# Side-chain variants of a minibinder against a YARHG domain-containing protein

The target is a YARHG domain-containing protein from Hyphomicrobiales, and the sequence used here may represent only one domain of it. Its binding site is mostly helical and mixes hydrophobic side chains with polar and charged ones.

Target sequence: MRAVPFILAIATVTFPVATAQAQSCGQLWYQRNAIYAEAGYCFKTARARAEFGANCFSPYGRLTPRQQALVNAIQEQEDLRGCPR

The starting design is a helical minibinder of 93 residues: SIVSAHEAFIEKAEELIKKPEISDEEVEELMKLFQDFVKAIKDAGPPTEQQLNAASSALQLYLLIGFGIDDDAAKAALLSKNKAFLEEIKRQA

Predicted structure:
């Protein structure tokens, strides 16, 4: 089984071309955590581990400036929609 | 205002999608414009459904640009969708 790159998975979830619908809180959660997964984050919750796996690697979730900007934008939308923490 | 912040975001996004490569600084500039748009929506009171949809469309365009997705059709479609939401917000004002 071949691992799907998390960035490619983000692209396929993020770009439902020609849709006008707002993304759900679950979709936003997935997109934000997919960025952390690409950065090697060590997920602890059952949901995150089921979605992204239990393995982690360097840099253990330390984001680059571009990754941080993308996460910040997703968090702004989560806040706007009133998504749970 | 919501309209002016949305226009500023769309104008910058349209500029950036024409470039073959964009810098981290350009991604940050667009992020600030996205944040300004979201702030304008929050400052106007509880967001309407149309404002939430517009913000979602803006986020999708920002993420496409920030990830460096090489898909001109997707860029054009999301830009057009953002412009359509801008016009809808203007009608409801």
């Amino acid at each position: 089984m071949r691992a799907v790159p998390f960035i490619l998975a983000i692209a396929t979830v993020t770009f439902p071309v020609a849709t006008a619908q707002a993304q759900s809180c679950g979709q936003l959660w997935y997109q934000r955590n997919a960025i952390y997964a690409e950065a090697g984050y060590c997920f602890k919750t059952a949901r995150a581990r089921a979605e992204f796996g239990a393995n982690c690697f360097s840099p253990y979730g330390r984001l680059t400036p571009r990754q941080q900007a993308l996460v910040n934008a997703i968090q702004e939308q989560e806040d706007l929609r009133g998504c749970p923490r | 205002s919501i309209v002016s912040a949305h226009e500023a975001f769309i104008e910058k996004a349209e500029e950036l999608i024409k470039k073959p490569e964009i810098s981290d600084e350009e991604v940050e500039e667009l992020m600030k414009l996205f944040q300004d748009f979201v702030k304008a929506i929050k400052d106007a009171g509880p967001p309407t459904e149309q404002q939430l949809n517009a913000a979602s469309s803006a986020l999708q365009l920002y993420l496409l640009i920030g990830f460096g997705i090489d898909d001109d059709a997707a860029k054009a479609a999301l830009l057009s969708k953002n412009k359509a939401f801008l016009e809808e917000i203007k009608r409801q004002a």

Every structure described here is computed, and every effect on binding comes from calculation rather than experiment. Each step applies its edits to the incumbent, the best design up to that point, and is judged against it.

## Step 1: G66F

Should the binder carry G66F, its affinity is predicted to fall sharply. In the incumbent, G66 of helix 3 makes a backbone hydrogen bond to target R66. The variant yields no reliable model of the complex, so its contacts cannot be read. A plausible inference is that the helix approaches the target too closely here to admit an aromatic ring. Glycine is retained.

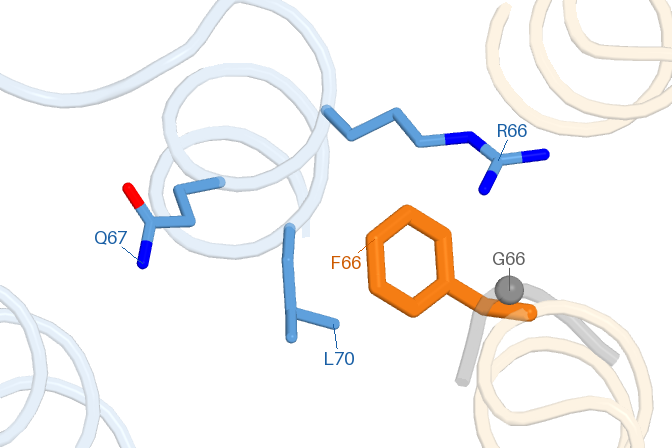
G66F beside target R66, Q67 and L70, with the old side chain in gray, the new one in orange and the target's residues in blue. Each close-up shows one of several predicted models, with close polar atoms joined by dashes; a bond that most other predictions lack is treated as absent in the text.

## Step 2: Q35A

Introduced into the binder, Q35A improves the predicted affinity. Q35, in helix 2, rests against target E76, whereas alanine makes no persistent contact. The contacts alone do not explain the gain, although alanine favors helices and may spare the cost of partly burying a polar group. This variant becomes the incumbent.

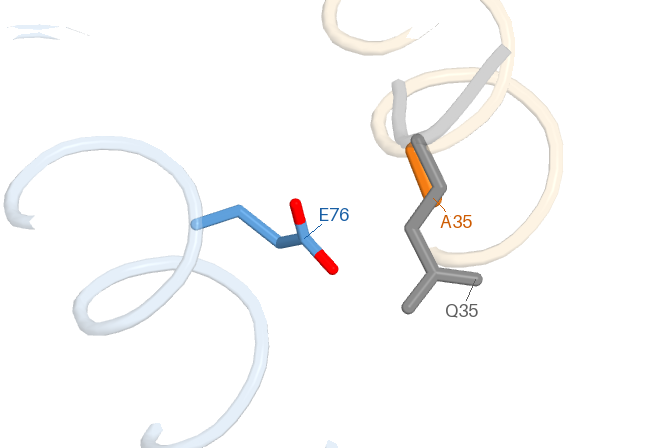
Q35A shown with target E76.

## Step 3: I22V+Y62L

For I22V+Y62L, the direction of computed binding is upward. At binder loop position 22, valine preserves the backbone hydrogen bond to target R66. In helix 3, Y62 lies against target L70 and A73, while the smaller leucine touches only L70. An aliphatic side chain may fit this nonpolar patch more comfortably, but neither edit can be credited separately. Both are carried forward.

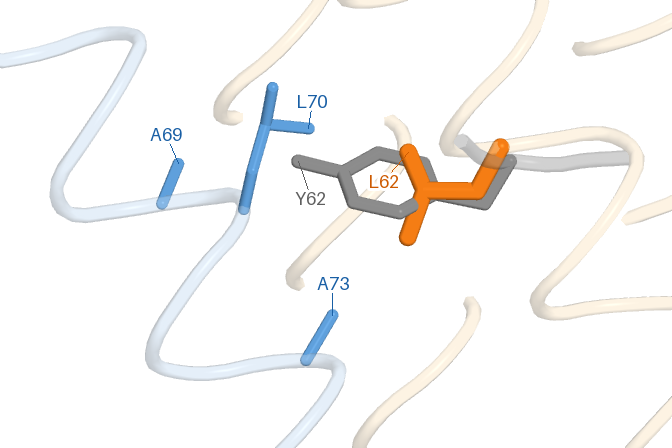
Y62L shown with target A69, L70 and A73.

## Step 4: V38I

The binder bearing V38I is predicted to perform like the incumbent. Valine and isoleucine at this helix 2 position both meet target E76 and L80, so the extra carbon finds no new partner. Binder L52 also loses its contact with target R81. The edit is not kept.

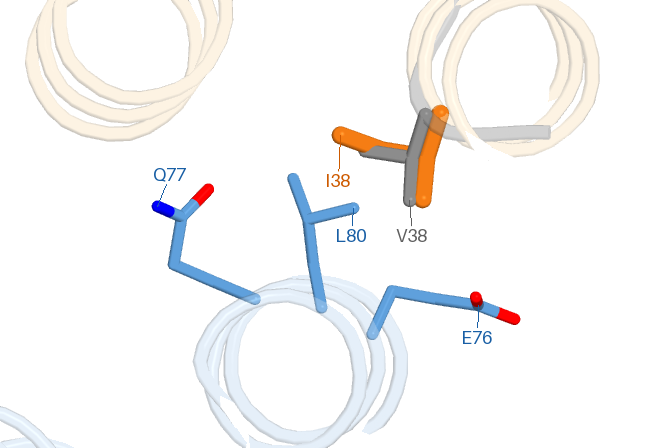
V38I beside target E76, Q77 and L80.

## Step 5: V38F

If V38F is made, predicted binding goes down. Phenylalanine retains the contacts with target E76 and L80 and reaches Q77 as well. Binder L52 again parts from target R81, but that loss carries no evident penalty with isoleucine, so the bulk of the rigid ring is the likelier cause. The incumbent stands.

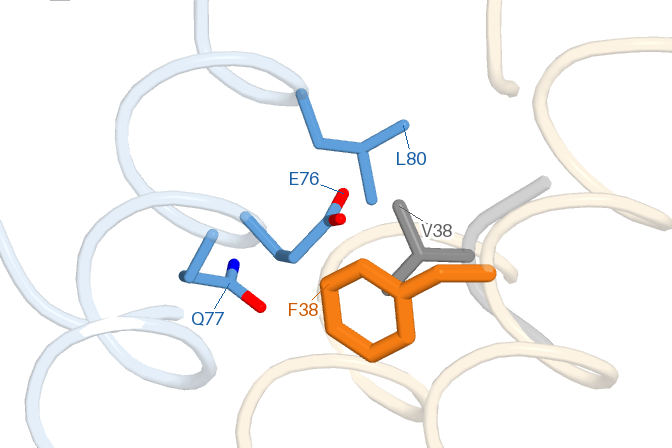
V38F beside target E76, Q77 and L80.

## Step 6: D24L

Should the binder carry D24L, its affinity is expected to hold steady. D24, in helix 2, forms a salt bridge with target R66, which leucine replaces with packing against target P65 and R66. Binder S23 and V27 lose their hold on that arginine and binder F67 leaves target I7, while binder L62 gains target A73. The new nonpolar contacts may offset the losses. Aspartate stays.

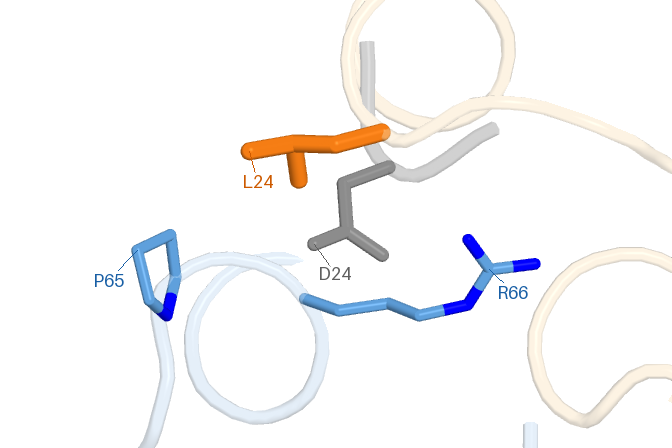
D24L next to target P65 and R66.

## Step 7: D24N+G66S

Introduced together, D24N+G66S severely compromise the modelled affinity. Binder N24 offers target R66 a hydrogen bond and packing in place of the salt bridge. Binder S66 keeps the backbone bond to that arginine and now touches target L70. Elsewhere, binder M31 loses target N72, and binder V38 loses target E76.

The edits are not separated. However, the tolerance of D24L and the heavy cost of G66F suggest that even a small side chain crowds binder position 66. Neither edit is kept.

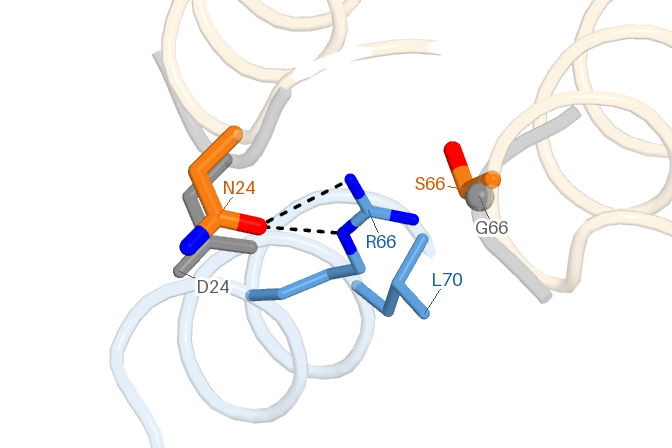
D24N+G66S shown with target R66 and L70.

## Step 8: L59V

With L59V, the direction of predicted binding is downward. L59 extends from helix 3 across target A73, I74 and Q77, but valine reaches only A73. Binder L62 gains a contact with that alanine, and binder V38 loses target E76. The shorter, β-branched side chain probably leaves this part of the interface underfilled, and leucine is retained.

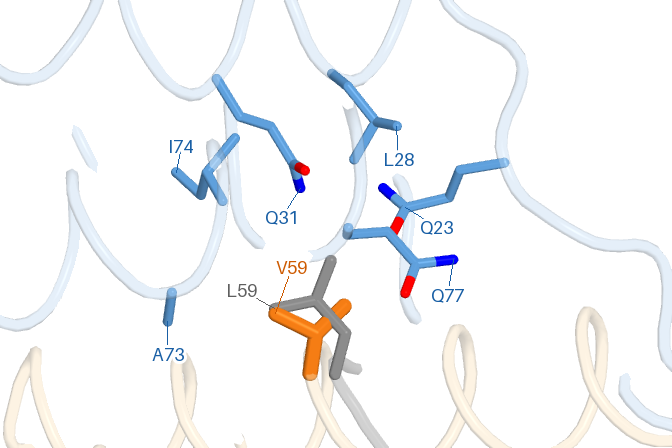
L59V among target Q23, L28, Q31, A73, I74 and Q77.

## Step 9: F34E

The binder bearing F34E roughly matches the incumbent in computed affinity. F34, in helix 2, lies against target A73. Glutamate instead hydrogen bonds to target Q77, at the price of sitting near the like charge of target E76. Binder A55 gains a backbone bond to target Q77, while binder M31, V38 and I41 lose contacts with target N72, E76 and L80, respectively. Polar gains appear to balance these costs, and the edit is set aside.

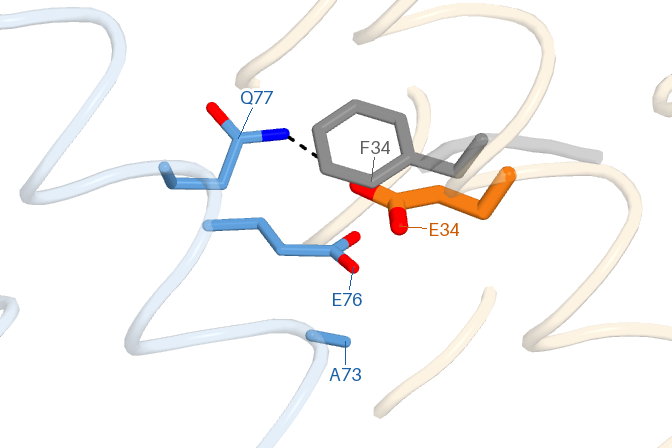
F34E beside target A73, E76 and Q77.

## Step 10: L78R+K81L

If L78R+K81L is made in helix 4, predicted binding stays put. Binder position 78 trades packing against target F15 for a hydrogen bond to the backbone of target P16. Binder position 81 gives up its bond to the backbone of target T19 and merely grazes that residue. Binder L52 gains a backbone bond to target Q77, and binder I69 loses target A11. These changes may cancel, or each may matter little. The incumbent is unchanged.

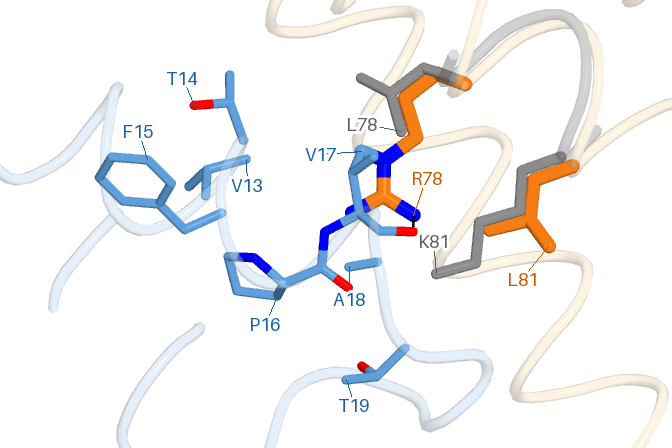
L78R+K81L along the target segment from V13 to T19.

## Step 11: L59Y

Should the binder carry L59Y, its modelled affinity drops steeply. Tyrosine keeps target I74 and Q77, leaves A73, and extends to target Q23, L28 and Q31, hydrogen bonding to the last. Binder S56 shifts its bond from the backbone of target Q23 to the side chain, and binder L62 gains target A73. Meanwhile, binder V38 and I41 lose target E76 and L80, respectively.

The large ring may wedge the surfaces out of register despite its wider reach. Together with L59V, this suggests a space sized for leucine, which stays.

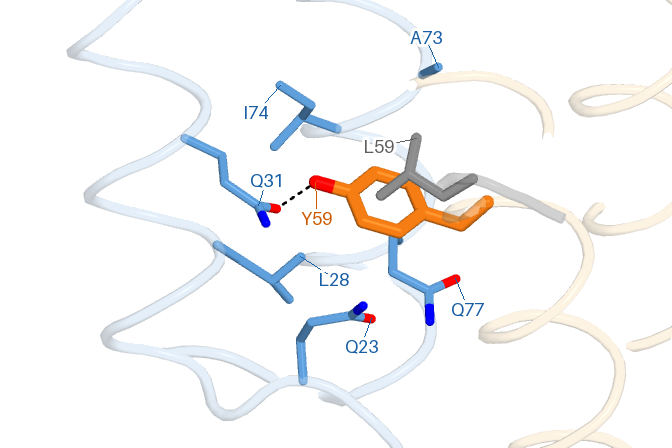
L59Y among target Q23, L28, Q31, A73, I74 and Q77.

## Step 12: V38L

Introduced into the binder, V38L conserves the predicted affinity. Leucine meets target E76 and L80 just as valine does. The position thus seems to accept branched aliphatic side chains about equally, and an aromatic ring less readily. The edit is not adopted.

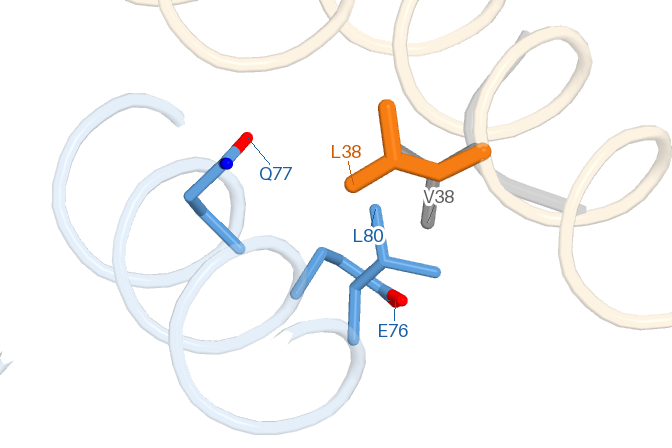
V38L beside target E76, Q77 and L80.

## Step 13: M31R

For M31R, computed binding moves upward. M31, in helix 2, lies along target A69, N72 and A73. Arginine keeps the contacts with both alanines and forms a salt bridge with target E76. Binder V38 no longer touches that glutamate, and binder L62 gains target A73. Arginine probably suits the site because its aliphatic stem stands in for methionine while its charged tip reaches the acid. This variant becomes the incumbent.

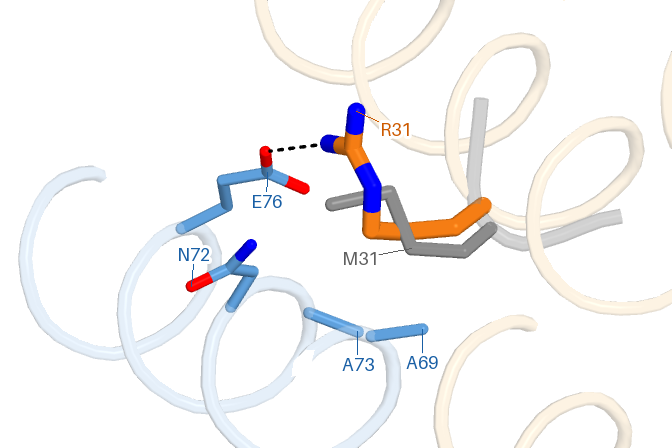
M31R shown with target A69, N72, A73 and E76.

## Step 14: D72Q

The binder bearing D72Q is expected to bind much like the incumbent. Neither aspartate nor glutamine at this helix 4 position makes lasting contact with the target, which likely explains why removing the charge has so little effect. Aspartate remains.

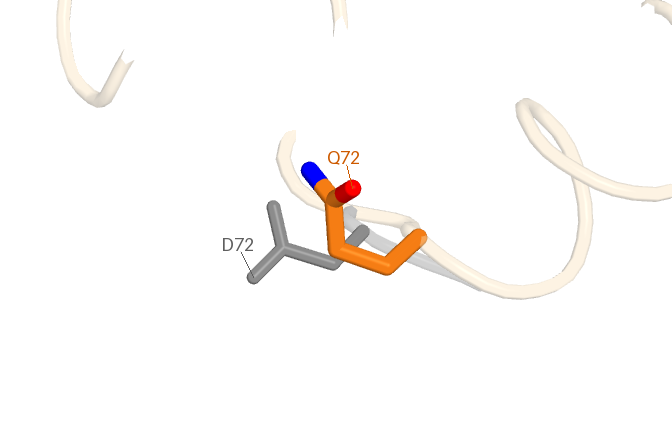
D72Q, with no target residue near enough to be drawn.

## Step 15: V38I+F85D

If V38I+F85D is made, predicted binding goes up. Binder I38 rests on target L80, as valine does. F85, in helix 4, only brushes target A20, and aspartate has no stable partner on the target. Binder L52 loses target R81, and binder N53 loses its contacts with target Q21 and A22.

The contacts do not account for the gain. The neutral result of V38I in step 4 points toward F85D, but that comparison precedes M31R, so the credit remains uncertain. Both edits are carried forward.

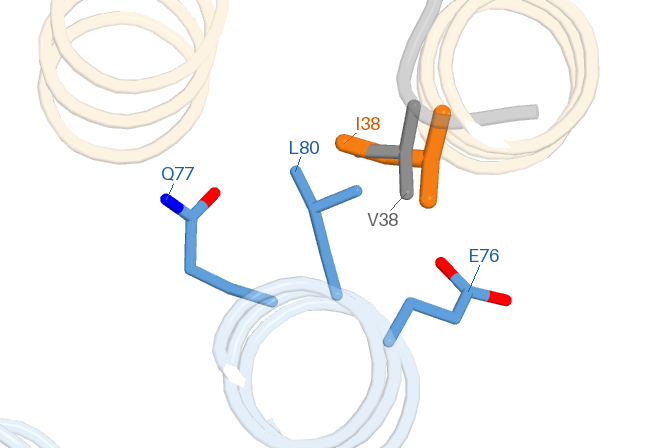
V38I shown with target E76, Q77 and L80.

## Step 16: K81T

Should the binder carry K81T, its affinity is predicted to remain level. In the incumbent, K81 of helix 4 only skims target T19, and threonine makes no consistent contact. Binder N53 regains its packing against target Q21 and its bond to the backbone of target A22, without evident benefit. Binder position 81 appears peripheral, and lysine is kept.

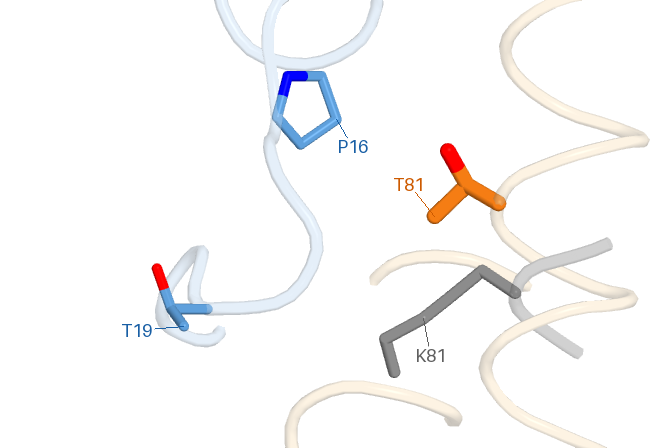
K81T near target P16 and T19.

## The design carrying I22V+M31R+Q35A+V38I+Y62L+F85D

The best design overall is the incumbent from step 15, whose predicted binding is far better than that of the start and whose interface is modelled with confidence.

Final sequence: SIVSAHEAFIEKAEELIKKPEVSDEEVEELRKLFADFIKAIKDAGPPTEQQLNAASSALQLLLLIGFGIDDDAAKAALLSKNKADLEEIKRQA

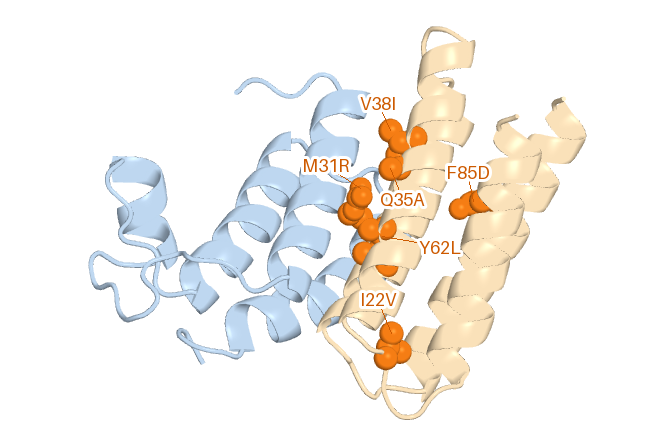
The whole final complex, with the target in pale blue, the binder in pale orange and the side chains that differ from the start as orange spheres.

The predictions favor a binder that lays helices 2 and 3 along the target helix running from R66 to L80. At the center, binder F34, L59, L62, L63 and F67 cover the nonpolar surface of target L70, A73 and I74. Binder position 59 prefers leucine to either valine or tyrosine, whereas position 34 also tolerates glutamate. Binder I38, I41, K42, P47 and L52 gather around target L80, and position 38 is best kept aliphatic.

Complementary charges border this core, with binder R31 paired to target E76, binder K42 to target D79, and binder D24 to target R66, although nonpolar packing can substitute for the last pair. Target R66 also receives backbone hydrogen bonds from binder V22, S23 and G66. In the binder, alanine is preferred to glutamine at position 35, and helix 4 accepts varied substitutions. The predictions argue most strongly against replacing the binder's glycine at position 66, and they also disfavor shortening its L59 or placing aromatic bulk at its positions 38 and 59.